Editing an antibody Fv against a Pseudomonas DUF7693 protein

The target is a DUF7693 domain-containing protein from Pseudomonas: MSAAPLSSRETCQLFRDIALGIRTLRNLDETPWADALGATMVVGADGWIITLRIHEDGRFHCERCESLDGRVYAFDSSQRYGTDPIELLSTWELARLATLLGEM

The starting Fv, numbered sequentially along each chain, is: VH: QITLKESGPTLVKPTQTLTLTCTVSGFSLTRSSVHWIRQPPGKALEWLGVIRLSGRKKYNAAFMSRLTITKDNSKNQVVLTMNNMDPVDTATYYCARLNRIVQGLDYWGQGTLVTVSS VL: DIQMTQSPSSLSASVGDRVTITCKASQDIKKKLAWYQQKPGKAPKLLIYDATKLHTGVPDRFSGSGYGTDFTFTISSLQPEDIATYFCQQSSGGTSTFGQGTKLEIK

Folding the sequences together gives this model.
């Protein structure tokens, strides 16, 4: 193993930075929000690669996040509550992130 | 070292199908998009299309009826297929990498000239 | 489709001159514009991205400005090695369009 996994907390901080406007969110696959319902959306910020699973009701979770240096967070559905970085966001942060994603 | 190299036939007859392969090295096709661009001799660059890191594709509307782009991530290959070639399609064909940080085509292949004639 | 109108189509200038090339987009592309240099027989080379940002290793005599629809590329003091064709490229909306190019020659 050449690198430690990316933690949920580190991944959550990335999403906080995006919600606060510190990092610019980019649509890496150019998939509009409407086309990603029930599927995935690949987005980026400062070279990080984020795969979001978008549910048909518009809720989403972080399926995978790769940092610029290659460390990886991967969603594990068998983990306990609080392992999804999206669930660690405040209500304000989540609403802001959802707005940014919906404009894509 | 990041490289891209176009390979395939350099001479094609009218109505035939062109197939070009872009072989990449030094980066992963799961992390970067690859674009195809062509340039007729002495003329401007024409964007043909892109295959994204997820495999999603977009094509120039002028070519979409006869253009297909595919890839094999494990073989580091992106393939361009263009049906029904015509002499006006004579051009140098390039593949290029999109840099996901700066959103620009920072590495290009050397290009391959494809001549379409009887 | 977004059209890119690049002007002039050709330009002659002397070493040391300030050179200006423009691109106009048919609709708002914000800052999603890049500039490329292409020398004869070679692939294009990225100079400027996001309309104004210099790519790594590019001399600082090259610059870009603009936002929205009107974009300018400038060489502050033309050098002999700058003889090339220059292209703008928009990347808004998931597709891309190149300008028709500007051929730059030394007088």
């Amino acid at each position: 193993m050449s690198a430690a996994p990316l933690s949920s907390r580190e991944t959550c901080q990335l999403f906080r930075d995006i919600a606060l406007g510190i990092r610019t969110l980019r649509n890496l696959d150019e998939t509009p929000w409407a086309d990603a319902l029930g599927a995935t959306m690949v987005v980026g910020a400062d070279g990080w690669i984020i795969t979001l699973r978008i549910h048909e009701d518009g809720r989403f979770h972080c399926e995978r996040c790769e940092s610029l240096d290659g460390r990886v967070y991967a969603f594990d559905s068998s983990q306990r509550y609080g392992t999804d970085p999206i669930e660690l966001l405040s209500t304000w942060e989540l609403a802001r992130l959802a707005t940014l994603l919906g404009e894509m | 070292q990041i490289t891209l190299k176009e390979s395939g036939p350099t001479l094609v007859k009218p109505t035939q199908t062109l197939t070009l392969t872009c072989t990449v090295s030094g980066f992963s096709l799961t992390r970067s998009s690859v674009h195809w661009i062509r340039q007729p001799p002495g003329k401007a660059l024409e964007w043909l299309g892109v295959i994204r890191l997820s495999g999603r594709k977009k094509y120039n509307a002028a070519f979409m009826s006869r253009l297909t782009i595919t890839k094999d991530n494990s073989k580091n290959q992106v393939v361009l297929t263009m049906n029904n070639m015509d002499p006006v399609d004579t051009a140098t064909y390039y593949c290029a990498r999109l840099n996901r940080i700066v959103q620009g085509l920072d590495y290009w292949g050397q290009g391959t000239l494809v001549t379409v004639s009887s | 489709d977004i059209q890119m109108t690049q002007s002039p189509s050709s330009l002659s200038a002397s070493v040391g001159d300030r050179v200006t090339i423009t691109c106009k987009a048919s609709q708002d592309i914000k800052k999603k514009l890049a500039w490329y240099q292409q020398k004869p027989g070679k692939a294009p080379k990225l100079l400027i991205y996001d309309a104004t940002k210099l790519h790594t290793g590019v001399p600082d005599r090259f610059s870009g400005s603009g936002y929205g629809t009107d974009f300018t590329f400038t060489i502050s003091s033309l050098q002999p090695e700058d003889i090339a064709t220059y292209f703008c490229q928009q990347s808004s909306g998931g597709t891309s369009t190149f300008g028709q190019g500007t051929k730059l020659e030394i007088k």

All structures and binding outcomes here are computed predictions, not measurements.

The first candidate changes light-chain Gly94 to Ile, and predicted binding weakens. The backbone of this CDR-L3 glycine hydrogen-bonds to target Glu30, whereas the variant cannot be placed reliably on the target. A branched side chain may disfavor the backbone shape that bond needs.

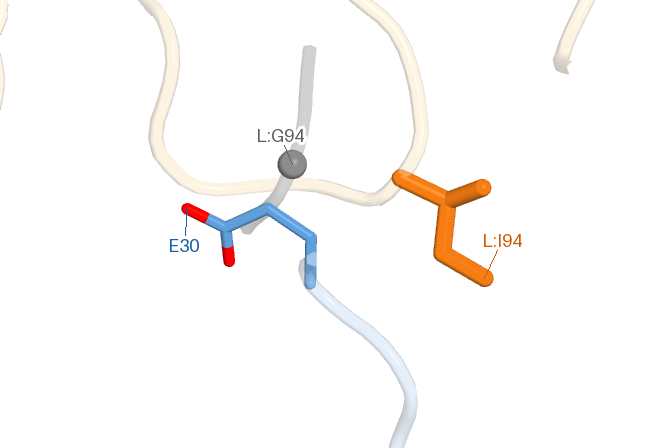
Light-chain Gly94 to Ile near target Glu30, with the old residue gray, the new one orange and the target blue. Throughout, dashed lines are the polar contacts of just the one model drawn; some don't hold up in repeat predictions, and the text doesn't count them.

The binder bearing heavy-chain Ser33 to Tyr is expected to engage less tightly than the parent sequence. Ser33, in CDR-H1, has no stable target contact, yet tyrosine leaves the docking uncertain. Lost contacts do not explain this; perhaps the ring lacks room.

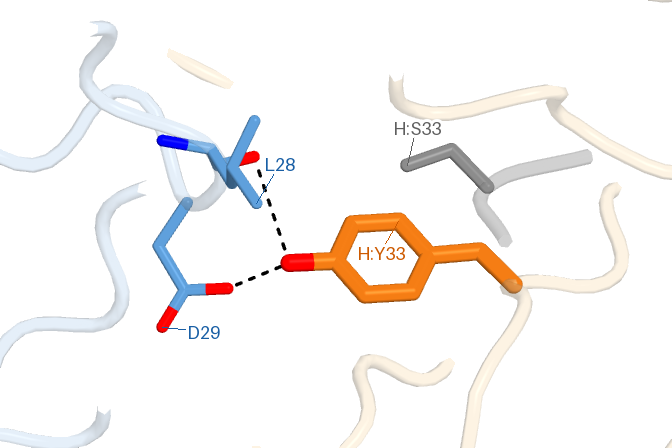
Heavy-chain Ser33 to Tyr, with target Leu28 and Asp29.

With heavy-chain Arg56 to Trp, the binder is predicted to underperform the parent sequence. This CDR-H2 arginine only grazes target Asp29 and Thr31, but no dependable complex emerges with tryptophan. Its positive charge may suit this acidic loop even without close contact.

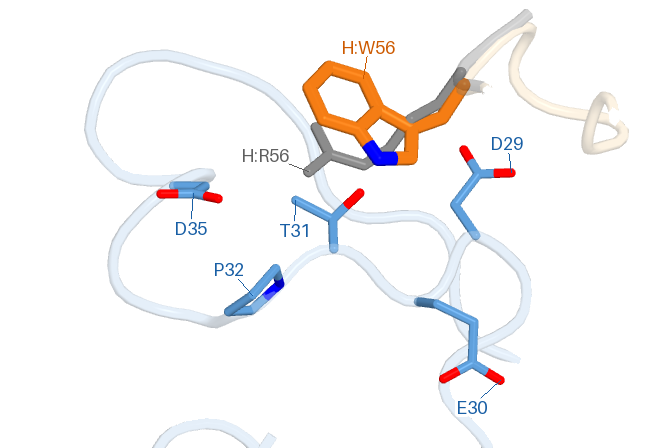
Heavy-chain Arg56 to Trp, overlaid on the earlier pose beside target Asp29 and Thr31.

Combining heavy-chain Ser33 to Phe, heavy-chain Arg56 to Met and light-chain Gly94 to Arg lowers the computed binding strength. The placement becomes uncertain, and with it the backbone bond to target Glu30. All three positions have already resisted other substitutions, so none can be singled out.

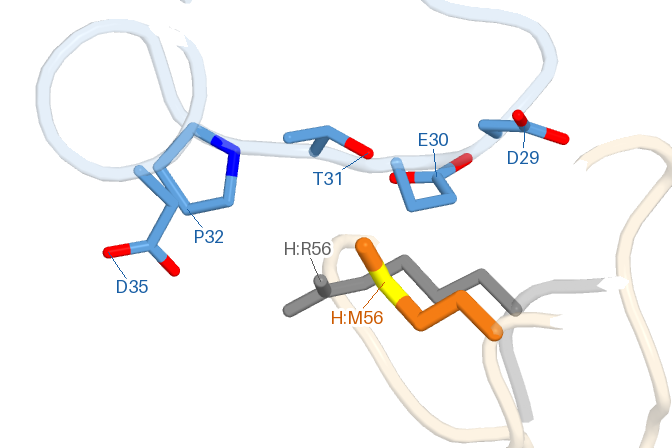
Heavy-chain Arg56 to Met, overlaid on the earlier pose beside target Asp29, Glu30 and Thr31.

The candidate bearing light-chain Gly93 to Tyr is modelled to bind about as tightly as the parent sequence, which is retained. Both residues merely brush target Glu30, so the ring seems to fit without finding a useful partner.

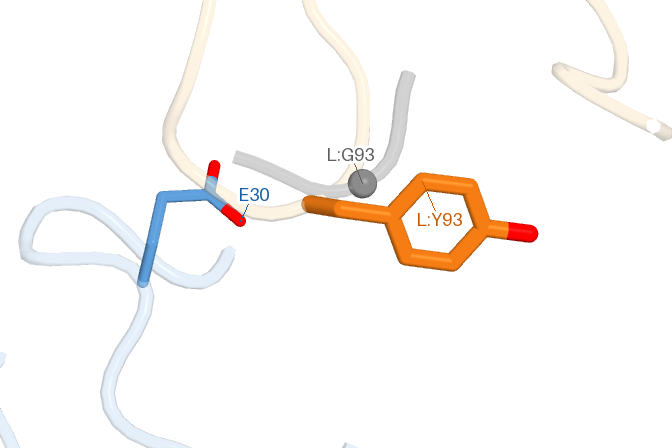
Light-chain Gly93 to Tyr, with target Glu30.

With heavy-chain Ile101 to Asn, predicted binding falls short of the parent sequence. The CDR-H3 isoleucine rests against target Gly47, while the variant has no well-defined binding mode. A polar amide is probably a poor substitute for hydrocarbon over the flat surface a glycine offers.

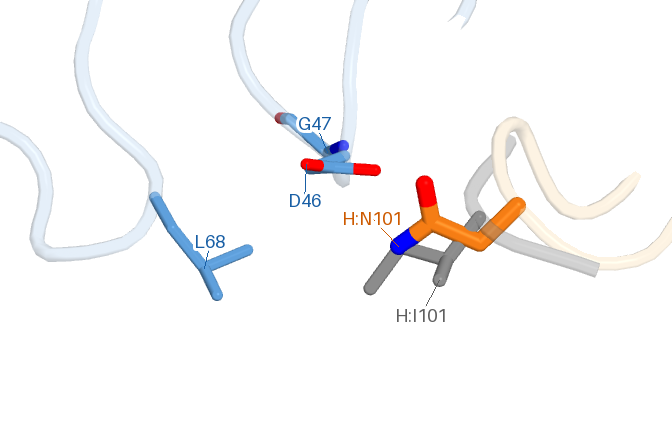
Heavy-chain Ile101 to Asn, with target Asp46, Gly47 and Leu68.

For heavy-chain Arg100 to Phe with light-chain Gly93 to Asn and Gly94 to Asn, expected affinity drops. Arg100, in CDR-H3, hydrogen-bonds to the backbone of target Gly47 and lies against Ile49. The variant does not dock convincingly. Phenylalanine cannot donate that bond, but the light-chain edits could also be responsible.

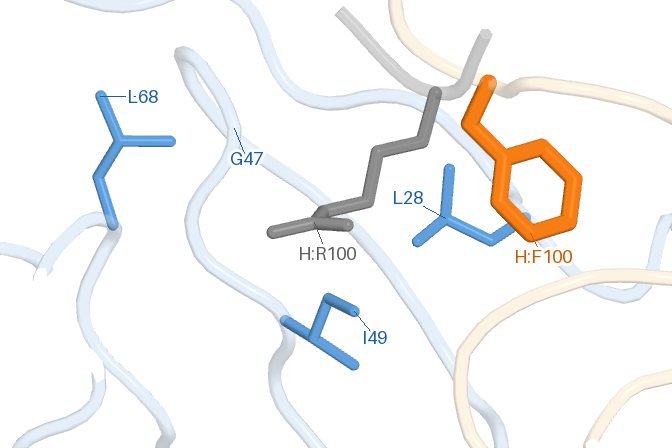
Heavy-chain Arg100 to Phe, with target Leu28, Gly47 and Ile49.

The binder bearing heavy-chain Arg56 to His is predicted to hold the target less tightly. Arginine's glancing contacts with target Asp29 and Thr31 give way to an uncertain placement. Histidine is shorter and mostly neutral, again suggesting that reach and charge matter here.

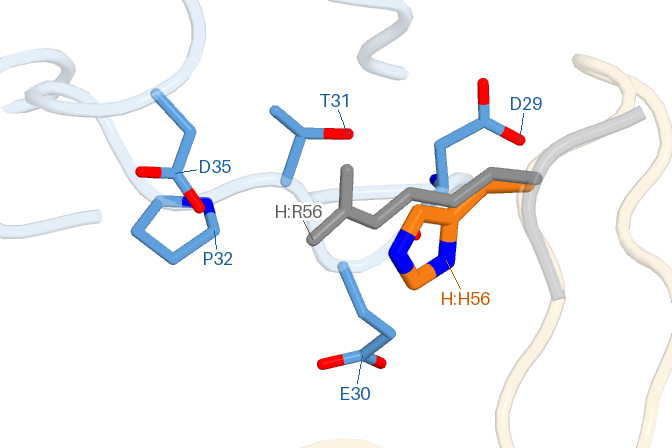
Heavy-chain Arg56 to His, overlaid on the earlier pose beside target Asp29 and Thr31.

The candidate with heavy-chain Leu53 to Ala, Ser54 to Asn and Arg100 to Tyr trails the parent sequence in computed binding. In CDR-H2, Leu53 leans on target Leu28 and Ser54 hydrogen-bonds to target Asp29. Changing both along with Arg100 leaves no reliable complex. Reduced hydrophobic packing is one possible cause among several.

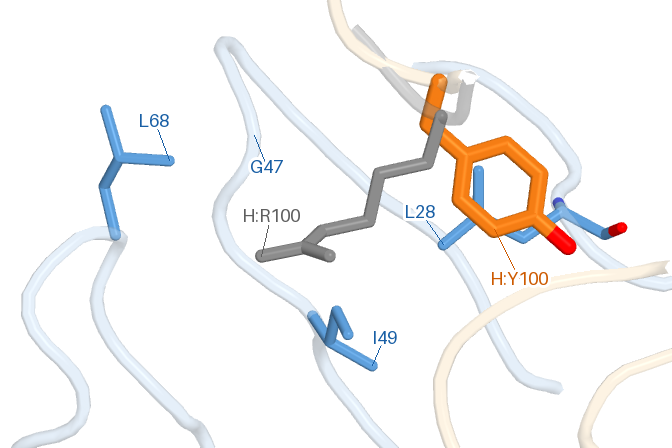
Heavy-chain Arg100 to Tyr, overlaid on the earlier pose beside target Leu28, Gly47 and Ile49.

For the heavy-chain Arg31 to Ser variant, predicted binding strength shrinks. This CDR-H1 arginine lies against target Ile49 and forms a salt bridge with Glu66, both on strands. Serine has neither the length nor the charge, which probably explains why the docking becomes uncertain.

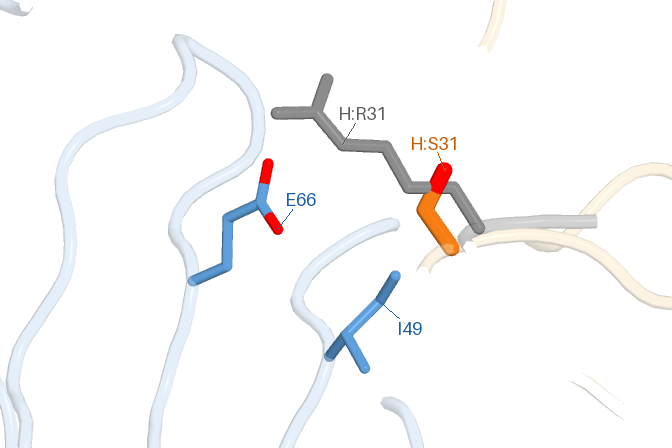
Heavy-chain Arg31 to Ser, with target Ile49 and Glu66.

The binder bearing heavy-chain Val102 to Thr is predicted to engage far more tightly and becomes the parent sequence. Valine has no persistent contact, and threonine only skims target Arg26. Next door, however, the backbone of heavy-chain Ile101 gains a hydrogen bond to Arg26, and light-chain Lys31 no longer holds its like charge near that arginine. A hydroxyl on a similarly shaped side chain may help CDR-H3 settle against this polar spot.

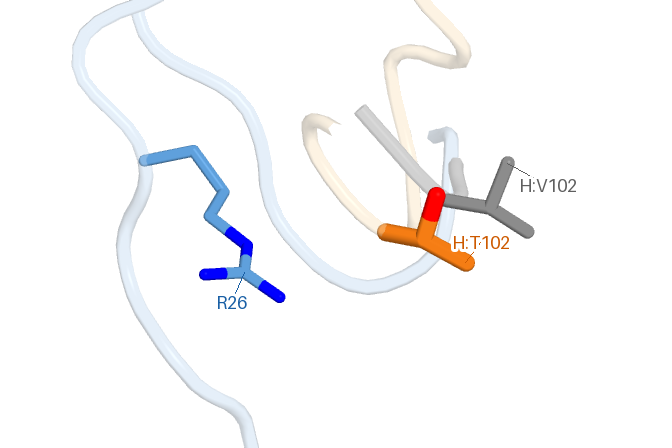
Heavy-chain Val102 to Thr, with target Arg26.

With heavy-chain Ser54 to Thr, the candidate is expected to outbind the parent sequence, and the edit is carried forward. Threonine keeps the hydrogen bond to target Asp29 and also presses against that residue, presumably through its extra methyl group.

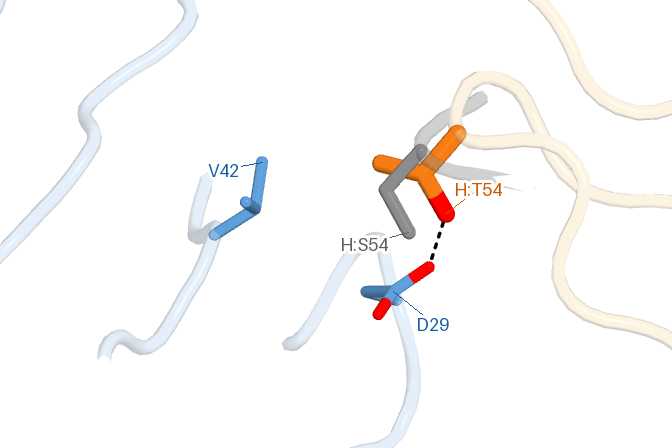
Heavy-chain Ser54 to Thr, with target Asp29 and Val42.

For heavy-chain Arg100 to Lys, computed binding strength falls sharply. Lysine still contacts target Gly47 and Ile49, but the hydrogen bond to the Gly47 backbone disappears, as does a contact between heavy-chain Leu53 and target Ile49. Charge alone is apparently insufficient, and the fit of this residue with its neighbors may matter more.

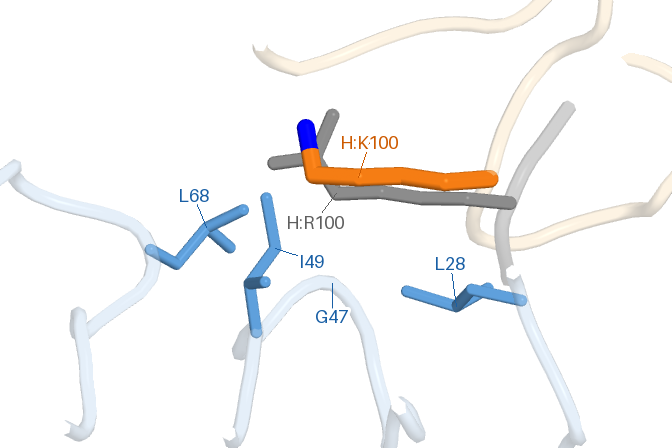
Heavy-chain Arg100 to Lys, with target Leu28, Gly47 and Ile49.

The binder bearing heavy-chain Ser32 to Tyr, heavy-chain Arg100 to Asn and light-chain Lys31 to Asn is modelled to engage more tightly, and all three edits join the parent sequence. Asn100 trades arginine's contacts with target Gly47 and Ile49 for packing against Leu28, so the Gly47 bond is dispensable in this setting. Heavy-chain Arg31 adds packing against target Glu66. Light-chain position 31 gives up a faint contact with target Thr24, and heavy-chain position 32 has no lasting contact either way. Less positive charge around target Arg26 might help, but no edit can be credited alone.

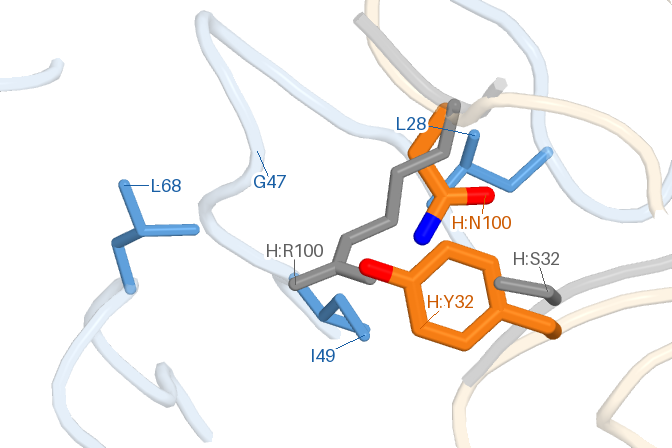
Heavy-chain Arg100 to Asn and Ser32 to Tyr, with target Leu28, Gly47 and Ile49.

With heavy-chain Arg56 to Pro, heavy-chain Ile101 to Tyr and light-chain Gly94 to Thr, the candidate is predicted to underperform by a wide margin. In the parent sequence, Arg56 now packs and forms a salt bridge with target Asp29 and hydrogen-bonds to Thr31. Ile101 covers target Asp46 and Gly47, while Gly94 only grazes target Glu30. The variant cannot be placed with confidence. Proline cannot replace arginine's polar bonds and tyrosine may crowd its site, though the effects are not separable.

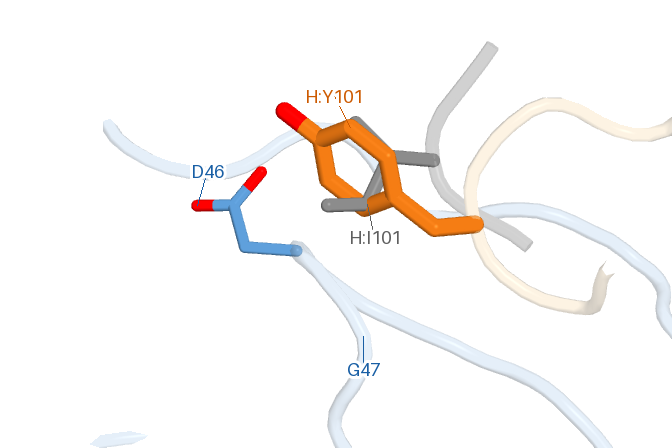
Heavy-chain Ile101 to Tyr, with target Asp46 and Gly47.

For heavy-chain Ile101 to Val, predicted binding strength persists at about the same level, and the parent sequence stands. Valine keeps the backbone bond to target Arg26 and the packing against Asp46. Losing the Gly47 contact seems to cost little.

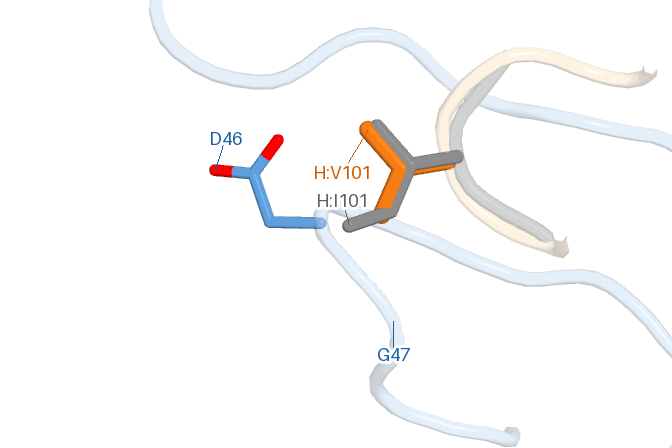
Heavy-chain Ile101 to Val, with target Asp46 and Gly47.

The binder bearing heavy-chain Leu53 to Asp, heavy-chain Arg56 to Gln and light-chain Asp50 to Gln is expected to engage far less tightly. No trustworthy arrangement emerges. The edits put a carboxylate where leucine meets target Leu28 and Ile49, and remove the charges that pair Arg56 with target Asp29 and Asp50, in CDR-L2, with target Arg26. Any of these could be costly.

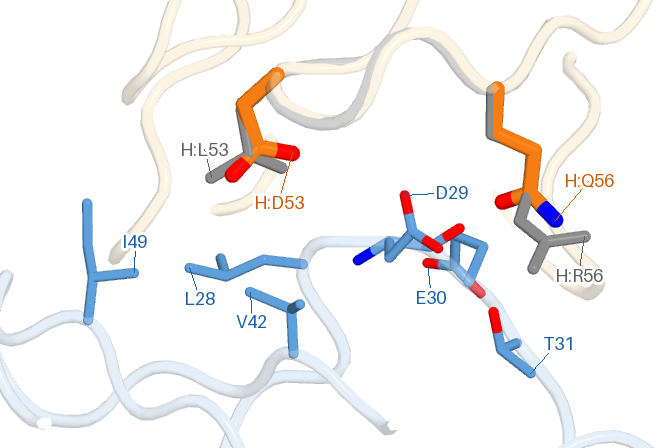
Heavy-chain Leu53 to Asp and Arg56 to Gln, overlaid on the earlier pose beside target Leu28, Asp29, Thr31 and Ile49.

With heavy-chain Ile101 to Leu, the candidate falls far behind the parent sequence in predicted binding. Leucine keeps the backbone bond to target Arg26 and the Asp46 contact while losing Gly47, just as valine does, so the contacts do not explain the drop. Isoleucine and valine both branch at the beta carbon, which may support the loop's shape in a way leucine and asparagine cannot.

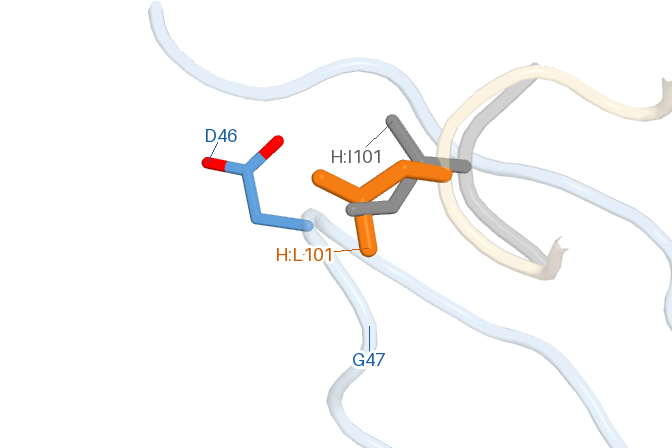
Heavy-chain Ile101 to Leu, with target Asp46 and Gly47.

The best design carries heavy-chain Ser32 to Tyr, Ser54 to Thr, Arg100 to Asn and Val102 to Thr, plus light-chain Lys31 to Asn. Its interface is confidently modelled, and it is predicted to bind far better than the starting Fv.

Its sequence is: VH: QITLKESGPTLVKPTQTLTLTCTVSGFSLTRYSVHWIRQPPGKALEWLGVIRLTGRKKYNAAFMSRLTITKDNSKNQVVLTMNNMDPVDTATYYCARLNNITQGLDYWGQGTLVTVSS VL: DIQMTQSPSSLSASVGDRVTITCKASQDIKNKLAWYQQKPGKAPKLLIYDATKLHTGVPDRFSGSGYGTDFTFTISSLQPEDIATYFCQQSSGGTSTFGQGTKLEIK

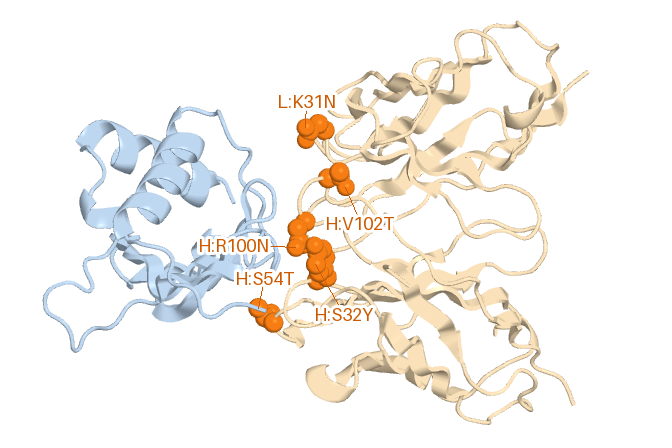
The final complex, with the target pale blue, the binder pale orange and side chains that differ from the start as orange spheres.

The predictions favor a binder that grips the target loop from Arg26 to Thr31 with matching charges and close packing. Target Arg26 takes a carboxylate from light-chain Asp50, a backbone hydrogen bond from heavy-chain Ile101 and packing from heavy-chain Gln103. The target's acidic Asp29 and Glu30 stretch suits heavy-chain Arg52 and Arg56, with threonine at 54 supplying both a hydroxyl and packing. Hydrophobic heavy-chain Leu53 spans target Leu28 and Ile49, and the long, positive heavy-chain Arg31 reaches target Glu66.

In CDR-H3, the predictions favor threonine at 102 and a beta-branched hydrophobic residue at 101, and they accept asparagine at 100 alongside its companion edits. They argue against tyrosine at heavy-chain 33, replacing light-chain Gly94 and removing the arginines at heavy-chain 31 and 56. Similar chemistry is no guarantee either, since lysine at heavy-chain 100 and leucine at 101 both carry large predicted losses.